The target is uL23, a protein of the large subunit of the bacterial ribosome. Its site is a polar surface of helix and loop, rich in glutamate.

Target sequence: MTTRAASEIVIGPLITERTYQLYTQGRYTFKVSARASKTEIKKALEEQYESQNIEVKKVNTVHMRGKTRRAFRRIGSGTVGKTTDWKKAIVTLGEGQKIEGLFGSV

Starting antibody Fv, each chain numbered sequentially: VH: QVQLQQSGAELVKPGASVKISCKASGYTFTKNIMNWVKQRPGKGLEWIGQIVPRRGDANYNGKFKGKATLTADKSSSTAYMQFSSLTSEDSAVYFCARLMKGLARVMEYWGQGTTLTVSS VL: DIQMTQTTSSLSASLGDRVSISCRASQDIDKFLNWYQQKPDGTVKLLIHYANKLQSGVPSRFSGSGFGTDYSLTITNLEQEDIATYFCQQGYLMSVTFGAGTKLEIK

Computed backbone of the complex, before any changes:
Amino acid sequence: MTTRAASEIVIGPLITERTYQLYTQGRYTFKVSARASKTEIKKALEEQYESQNIEVKKVNTVHMRGKTRRAFRRIGSGTVGKTTDWKKAIVTLGEGQKIEGLFGSV
Amino acid sequence: QVQLQQSGAELVKPGASVKISCKASGYTFTKNIMNWVKQRPGKGLEWIGQIVPRRGDANYNGKFKGKATLTADKSSSTAYMQFSSLTSEDSAVYFCARLMKGLARVMEYWGQGTTLTVSS
Amino acid sequence: DIQMTQTTSSLSASLGDRVSISCRASQDIDKFLNWYQQKPDGTVKLLIHYANKLQSGVPSRFSGSGFGTDYSLTITNLEQEDIATYFCQQGYLMSVTFGAGTKLEIK
């Protein structure tokens, strides 16, 4: 079975005021592929942040529906298009761990 | 049992290069991160940098960028640190140290140290 | 860089005593603080990580405490084998710095 690349699974950190508050509490939020499993997300994050030696203990996911757009299908059909679905991954690390550089420096 | 065996003492002239080795055993070399630390006689410890053996990429203390080069040979389970343009300030004991699994910047196992003397 | 200060460079104590070694960070390091023991022969061993988590195989007479900027290593019932230099080390952010060390001697 072909293993998907980490960049195909983890799209990027989800940076909002709410997710920043979770970050200060040790919980990390990522935008990931809609079809990604919790196991794939764990592996991808551990590979992407390998230099920080992280170990993912828990992944919670929330499916996020794509937004409706008219231009996705044939003109004049009345069929509406939809932006790509995705998942929000809320990631818990092992005790005494953190992921640095997610919010960048100014 | 995890062991980190470093190469022997080096006596070199200023301006030369040296390559210090750290051979790992008792664990999967490519699944753990190797760090390097400098200790001058009677002084504290300075972090030099780390290498990710699986990918071969390294992170350096800015003080040592351009001075030290960290590499790893997966086939021999050996990490290397090379210095160039040596000066007397590079005379020190150098340690390799493996990180604790799952924890950044926690150096669980240490090599025995390699003494480098730079003398004219 | 985060500066780590061990104000006491050496301590002298008797067998059986209780000693504490202080370590102060120049900023809040959120308990990302480790303690190492370096024996006179130069060998280095991790004692404690994350301020207070004792490593497997380290005697329970060693303990760590602290938060924020102020940390300490406490050794009770001192034994001859505890003659060593003790270093604190921060692992906060993307840098690593060590204290200058505290040498423990037993009278």

One stretch of the site runs from Glu47 through Asn53 to Glu55, and the other from Glu95 to Glu100. All structures here are models, and the binding effects estimated from them have not been tested by experiment.

## Design 1: light 93, 94 and 95

Replacing light leucine 93 with glutamine, methionine 94 with isoleucine and serine 95 with asparagine leaves computed binding about level. Ile94 adds packing against target Glu100 and keeps the hydrogen bond to it, which uses the binder's backbone. The other two positions make little or no contact. The starting design remains the current lead.

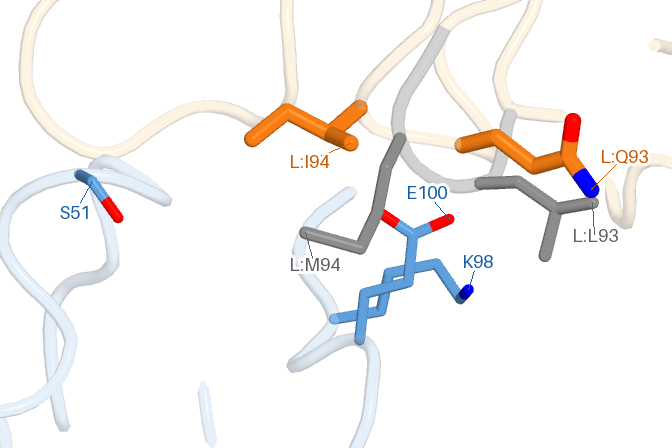
Light methionine 94 to isoleucine and leucine 93 to glutamine near target Ser51, Lys98 and Glu100, with old side chains gray, new ones orange and target residues blue. The close-ups each come from a single predicted structure, whose polar contacts are dashed; the text follows the consensus of the predictions, so the two can differ.

## Design 2: heavy 105

With heavy arginine 105 to methionine, computed binding goes down sharply, and the complex cannot be modeled with confidence. Arg105 forms a salt bridge with target Glu100. Methionine offers neither its charge nor its hydrogen-bond donors, and either loss may matter.

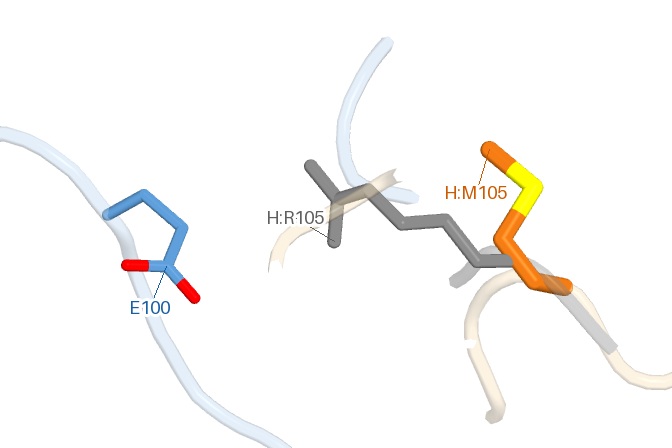
Heavy arginine 105 to methionine, with target Glu100.

## Design 3: heavy 52 and 54, light 92

Heavy valine 52 to asparagine, heavy arginine 54 to aspartate and light tyrosine 92 to phenylalanine come out far behind in the prediction, with no reliable pose. In the lead, Val52 rests on target Glu50 and Ser51, Arg54 pairs with Glu50, and Tyr92 lies against target Lys98. Turning a salt bridge into likely repulsion is a plausible cause, though no replacement is isolated.

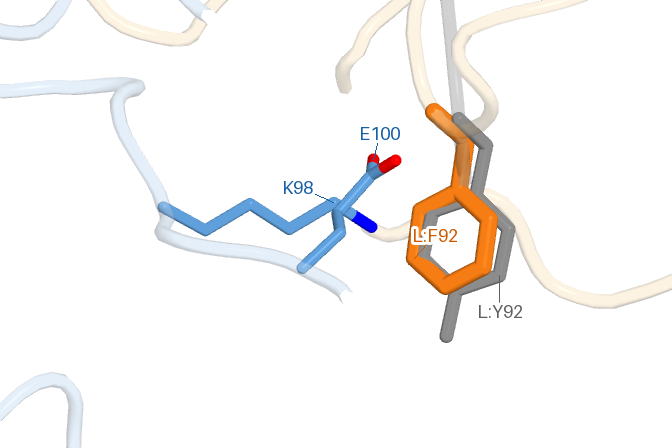
Light tyrosine 92 to phenylalanine, laid onto the earlier pose, with target Lys98 and Glu100.

## Design 4: heavy 103

Heavy leucine 103 to proline sends computed binding far down and leaves the pose uncertain. Leu103 hydrogen-bonds through its backbone to target Asn53 and packs against target Gly96 and Gln97. Proline lacks a backbone NH and restricts the loop's shape, which probably disrupts that bonding.

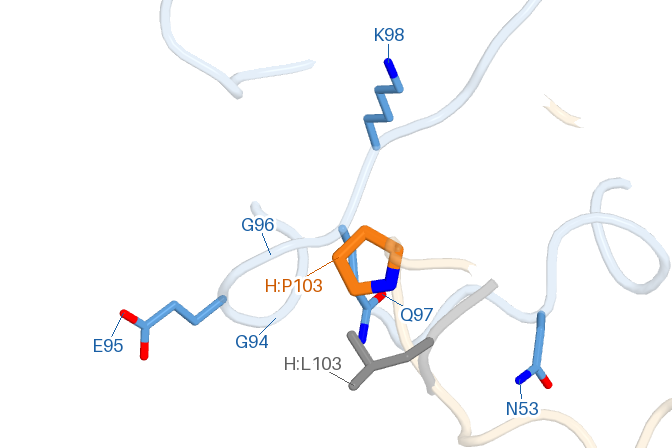
Heavy leucine 103 to proline, laid onto the earlier pose, with target Asn53 and Gly94 through Lys98.

## Design 5: light 91

Light glycine 91 to tyrosine comes out ahead in the prediction and becomes the current lead. Glycine makes no steady contact, and tyrosine only grazes target Gly96. Light Met94 gains packing on target Gln52 as heavy Ala104 loses it, and heavy Arg105 loses its salt bridge, so that particular pairing appears dispensable. These contacts do not clearly explain the gain.

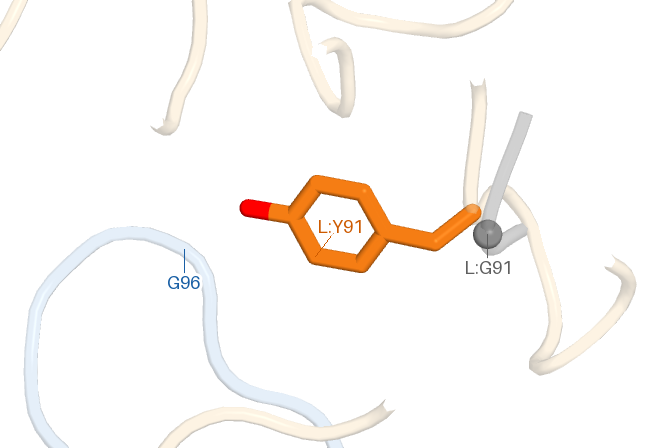
Light glycine 91 to tyrosine, with target Gly96.

## Design 6: heavy 52 and 57, light 91

For heavy valine 52 to leucine, heavy aspartate 57 to glycine and light tyrosine 91 to threonine, computed binding goes down steeply, without a dependable pose. Only Val52 has substantial contact beforehand, against target Glu50 and Ser51. Leucine may fit poorly there, but the other replacements could also unsettle their loops.

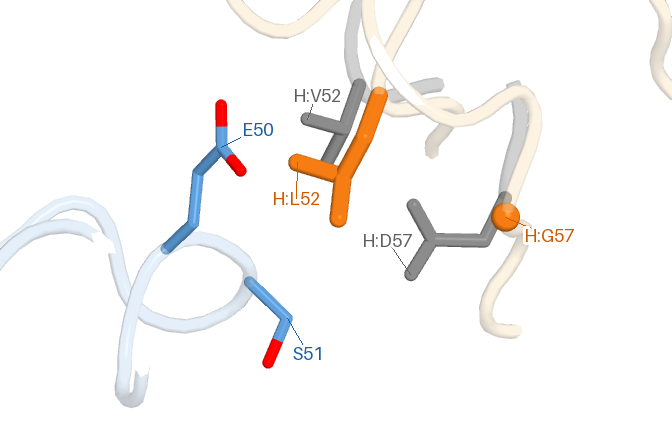
Heavy valine 52 to leucine and aspartate 57 to glycine, with target Glu50 and Ser51.

## Design 7: heavy 103

With heavy leucine 103 to glutamine, computed binding goes up, giving a new lead. The backbone bonds to target Asn53 persist, while packing on target Gln97 disappears, as does heavy Arg55's packing on target Glu50. No new contact explains the gain, though a polar side chain may suit these surroundings better.

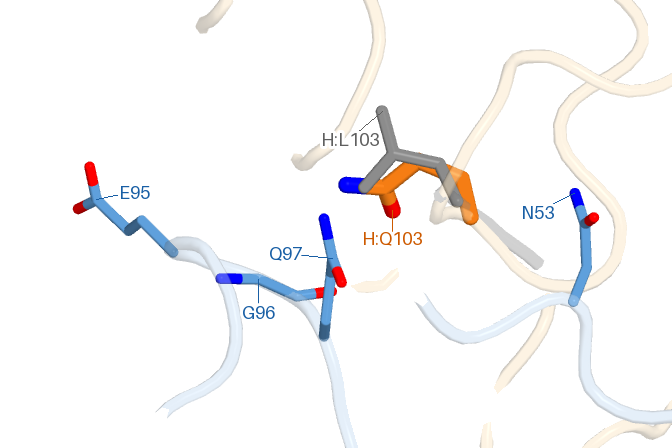
Heavy leucine 103 to glutamine, with target Asn53, Glu95, Gly96 and Gln97.

## Design 8: heavy 50

Heavy glutamine 50 to glutamate falls far behind in the prediction, and no trustworthy pose emerges. Gln50 hydrogen-bonds to the backbone of target Ser51. Glutamate is similar in shape but cannot donate to a carbonyl, and it brings negative charge toward an acidic surface. Both probably hurt.

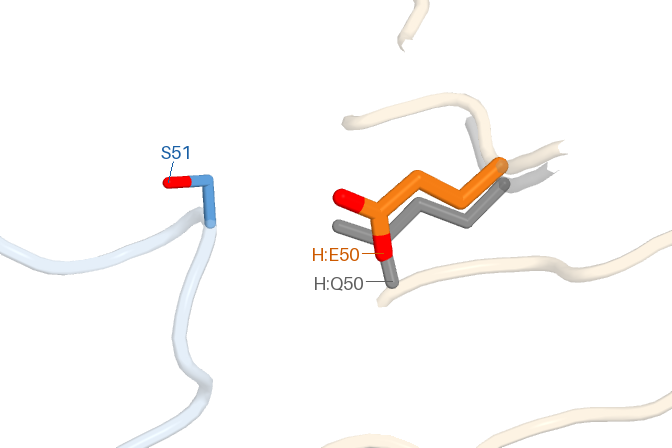
Heavy glutamine 50 to glutamate, with target Ser51.

## Design 9: heavy 33 and 99, light 32

Combining heavy isoleucine 33 to valine, heavy leucine 99 to arginine and light phenylalanine 32 to isoleucine takes computed binding far down, with the placement unresolved. In the lead, Ile33 packs on target Ser51 and Asn53, Leu99 on Asn53, and Phe32 on target Lys98. Crowding or lost packing around Asn53 could be responsible, but the effects cannot be separated.

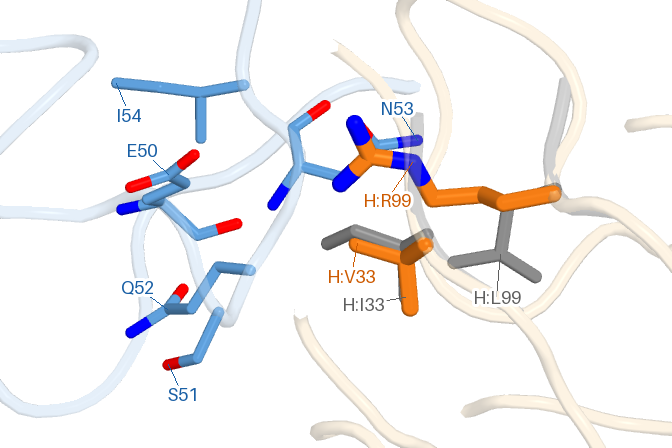
Heavy leucine 99 to arginine and isoleucine 33 to valine, laid onto the earlier pose, with target Glu50 through Ile54.

## Design 10: light 53

After light lysine 53 to threonine, computed binding holds roughly steady, and the lead stays. The packing and salt bridge with target Glu95 vanish, while heavy Gln103 gains a hydrogen bond to that residue's backbone. The new bond may compensate, or the salt bridge may contribute little.

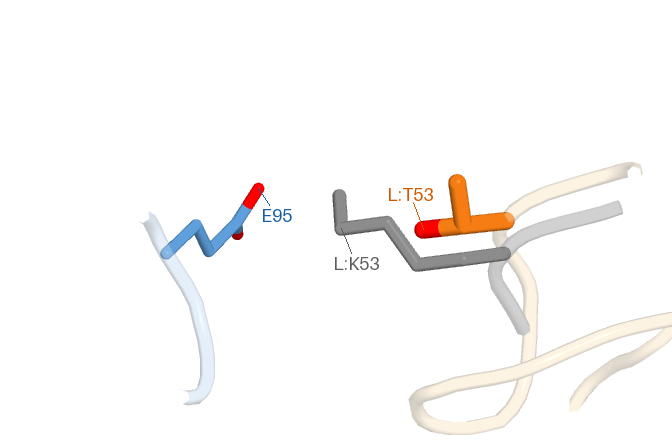
Light lysine 53 to threonine, with target Glu95.

## Design 11: heavy 57 and 104, light 93

Heavy aspartate 57 to glutamate, heavy alanine 104 to serine and light leucine 93 to lysine come out ahead in the prediction, and all are carried forward. Glu57 now brushes target Ser51, and Ser104, like alanine, only skims target Gln52. Lys93 packs against target Glu100, which leucine hardly reaches. Positive charge there may help, although the gain belongs to the group.

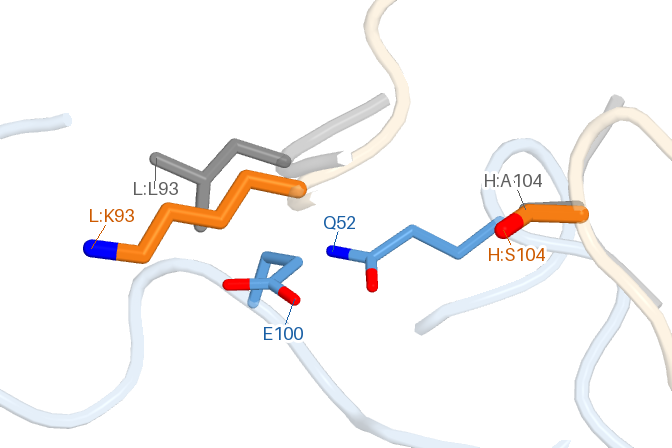
Light leucine 93 to lysine and heavy alanine 104 to serine, with target Gln52 and Glu100.

## Design 12: heavy 99, 100 and 102

Computed binding goes down heavily with heavy leucine 99 to valine, methionine 100 to histidine and glycine 102 to aspartate, and the pose is uncertain. All three original residues contact target Asn53, the latter two through their backbones, and Gly102 also bonds to target Gln97. Aspartate might distort a turn suited to glycine, though it is not tested alone.

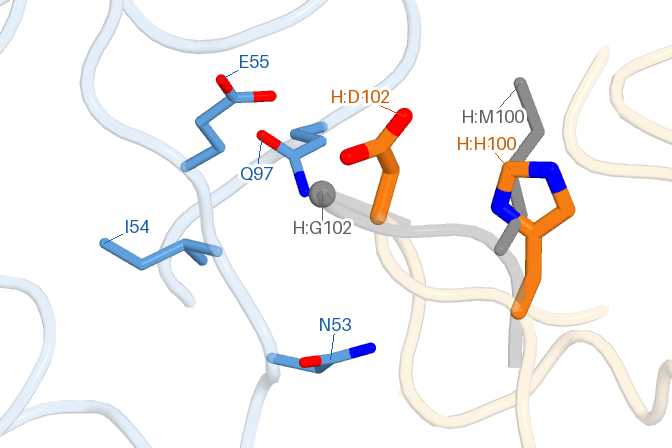
Heavy glycine 102 to aspartate and methionine 100 to histidine, with target Asn53, Ile54, Glu55 and Gln97.

## Design 13: light 94

Light methionine 94 to leucine roughly ties with the lead in the prediction and is not kept. Both side chains pack on target Gln52 and Glu100. Leu94 adds a backbone bond to Glu100 and other contacts appear nearby, but light Lys93 loses its packing. Similar hydrophobic residues seem interchangeable here.

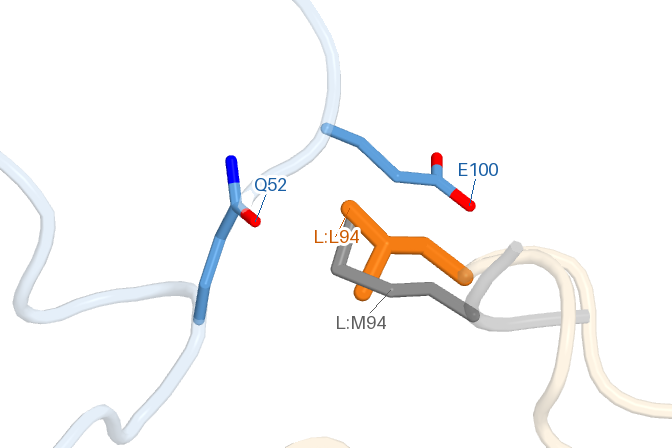
Light methionine 94 to leucine, with target Gln52 and Glu100.

## Design 14: light 32, 50 and 91

Light phenylalanine 32 to leucine, tyrosine 50 to arginine and tyrosine 91 to asparagine barely move computed binding, so the lead stands. Arg50 forms a salt bridge with target Glu95 as light Lys53 loses its own. Packing is lost between position 32 and target Lys98, and between position 50 and target Gly96, while Asn91 makes no steady contact. With backbone bonds also shifting, gains and losses appear to cancel.

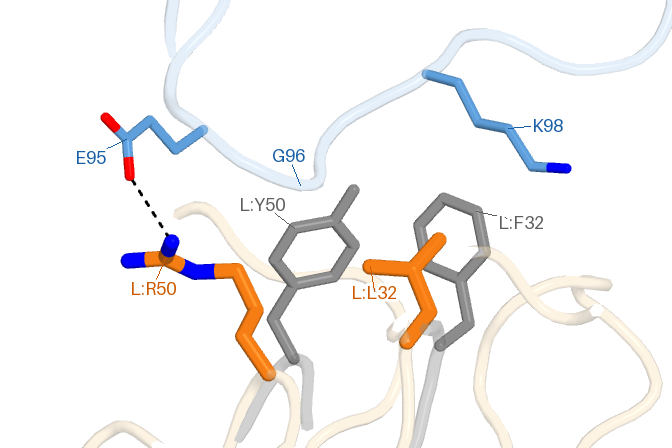
Light tyrosine 50 to arginine and phenylalanine 32 to leucine, with target Glu95, Gly96 and Lys98.

## Design 15: heavy 101

Heavy lysine 101 to arginine leaves computed binding essentially unchanged and is not adopted. Lysine only grazes target Asn53 and Glu55, whereas arginine packs on Glu55 and forms a salt bridge. The cost of shedding water may offset that attraction.

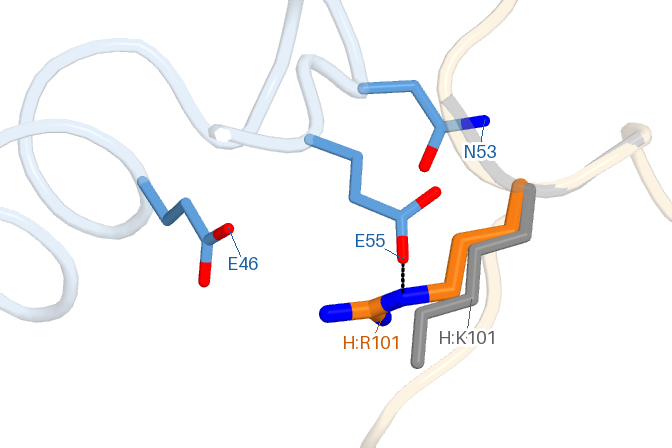
Heavy lysine 101 to arginine, with target Glu46, Asn53 and Glu55.

## Design 16: heavy 100, 103 and 104

With heavy methionine 100 to lysine, glutamine 103 to lysine and serine 104 to asparagine, computed binding goes up, and the design takes the lead. Lys100 and Lys103 retain backbone bonding to target Asn53, and Lys103 also bonds to the backbone of target Glu95. Where serine scarcely reaches the target, Asn104 bonds to the backbones of target Gln52 and Lys98, bonds through its own backbone to Asn53, and packs on target Gln97. Light Tyr91 gains a bond to the backbone of target Gly96. This network and the added positive charge plausibly help, but no single replacement can take the credit.

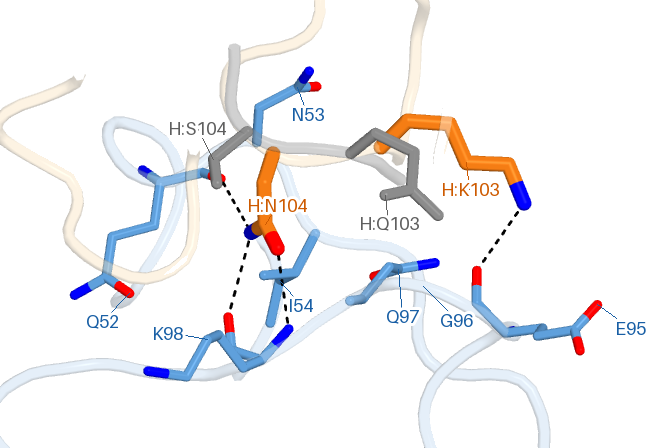
Heavy glutamine 103 to lysine and serine 104 to asparagine, with target Gln52 through Ile54 and Glu95 through Lys98.

## What the predictions favor

Design 16 is the best overall, far ahead of the start in the prediction and with a confidently modeled interface. It carries heavy Glu57, Lys100, Lys103 and Asn104, and light Tyr91 and Lys93.

Its sequence: VH: QVQLQQSGAELVKPGASVKISCKASGYTFTKNIMNWVKQRPGKGLEWIGQIVPRRGEANYNGKFKGKATLTADKSSSTAYMQFSSLTSEDSAVYFCARLKKGKNRVMEYWGQGTTLTVSS VL: DIQMTQTTSSLSASLGDRVSISCRASQDIDKFLNWYQQKPDGTVKLLIHYANKLQSGVPSRFSGSGFGTDYSLTITNLEQEDIATYFCQQYYKMSVTFGAGTKLEIK

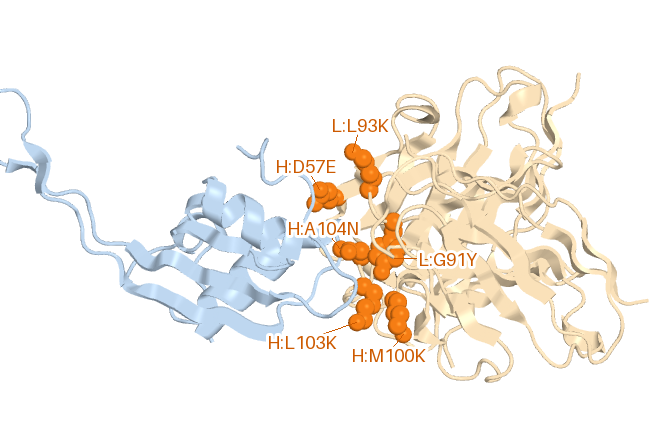
The final complex, with the target pale blue, the binder pale orange and side chains that differ from the start as orange spheres.

The predictions favor a heavy CDR3 whose backbone grips target Asn53, with glycine at 102 and polar side chains at 103 and 104 reaching the target's backbone. Heavy Gln50 and Arg105 supply hydrogen-bond donors to the backbone of target Ser51, and heavy Arg54 and Arg55 pair with target Glu50. Hydrophobic heavy Ile33, Val52 and Leu99 pack around this stretch, though their importance is inferred only from grouped replacements.

The light chain is more tolerant, covering target Glu95 to Lys98 with aromatic residues and target Gln52 and Glu100 with a hydrophobic residue at 94. The models argue against proline at heavy 103, glutamate at heavy 50 and methionine at heavy 105, and less certainly against aspartate at heavy 54 or 102. Adding a salt bridge to target Glu55 or removing the one to Glu95 makes little predicted difference, so preserving the backbone hydrogen bonds appears to come first.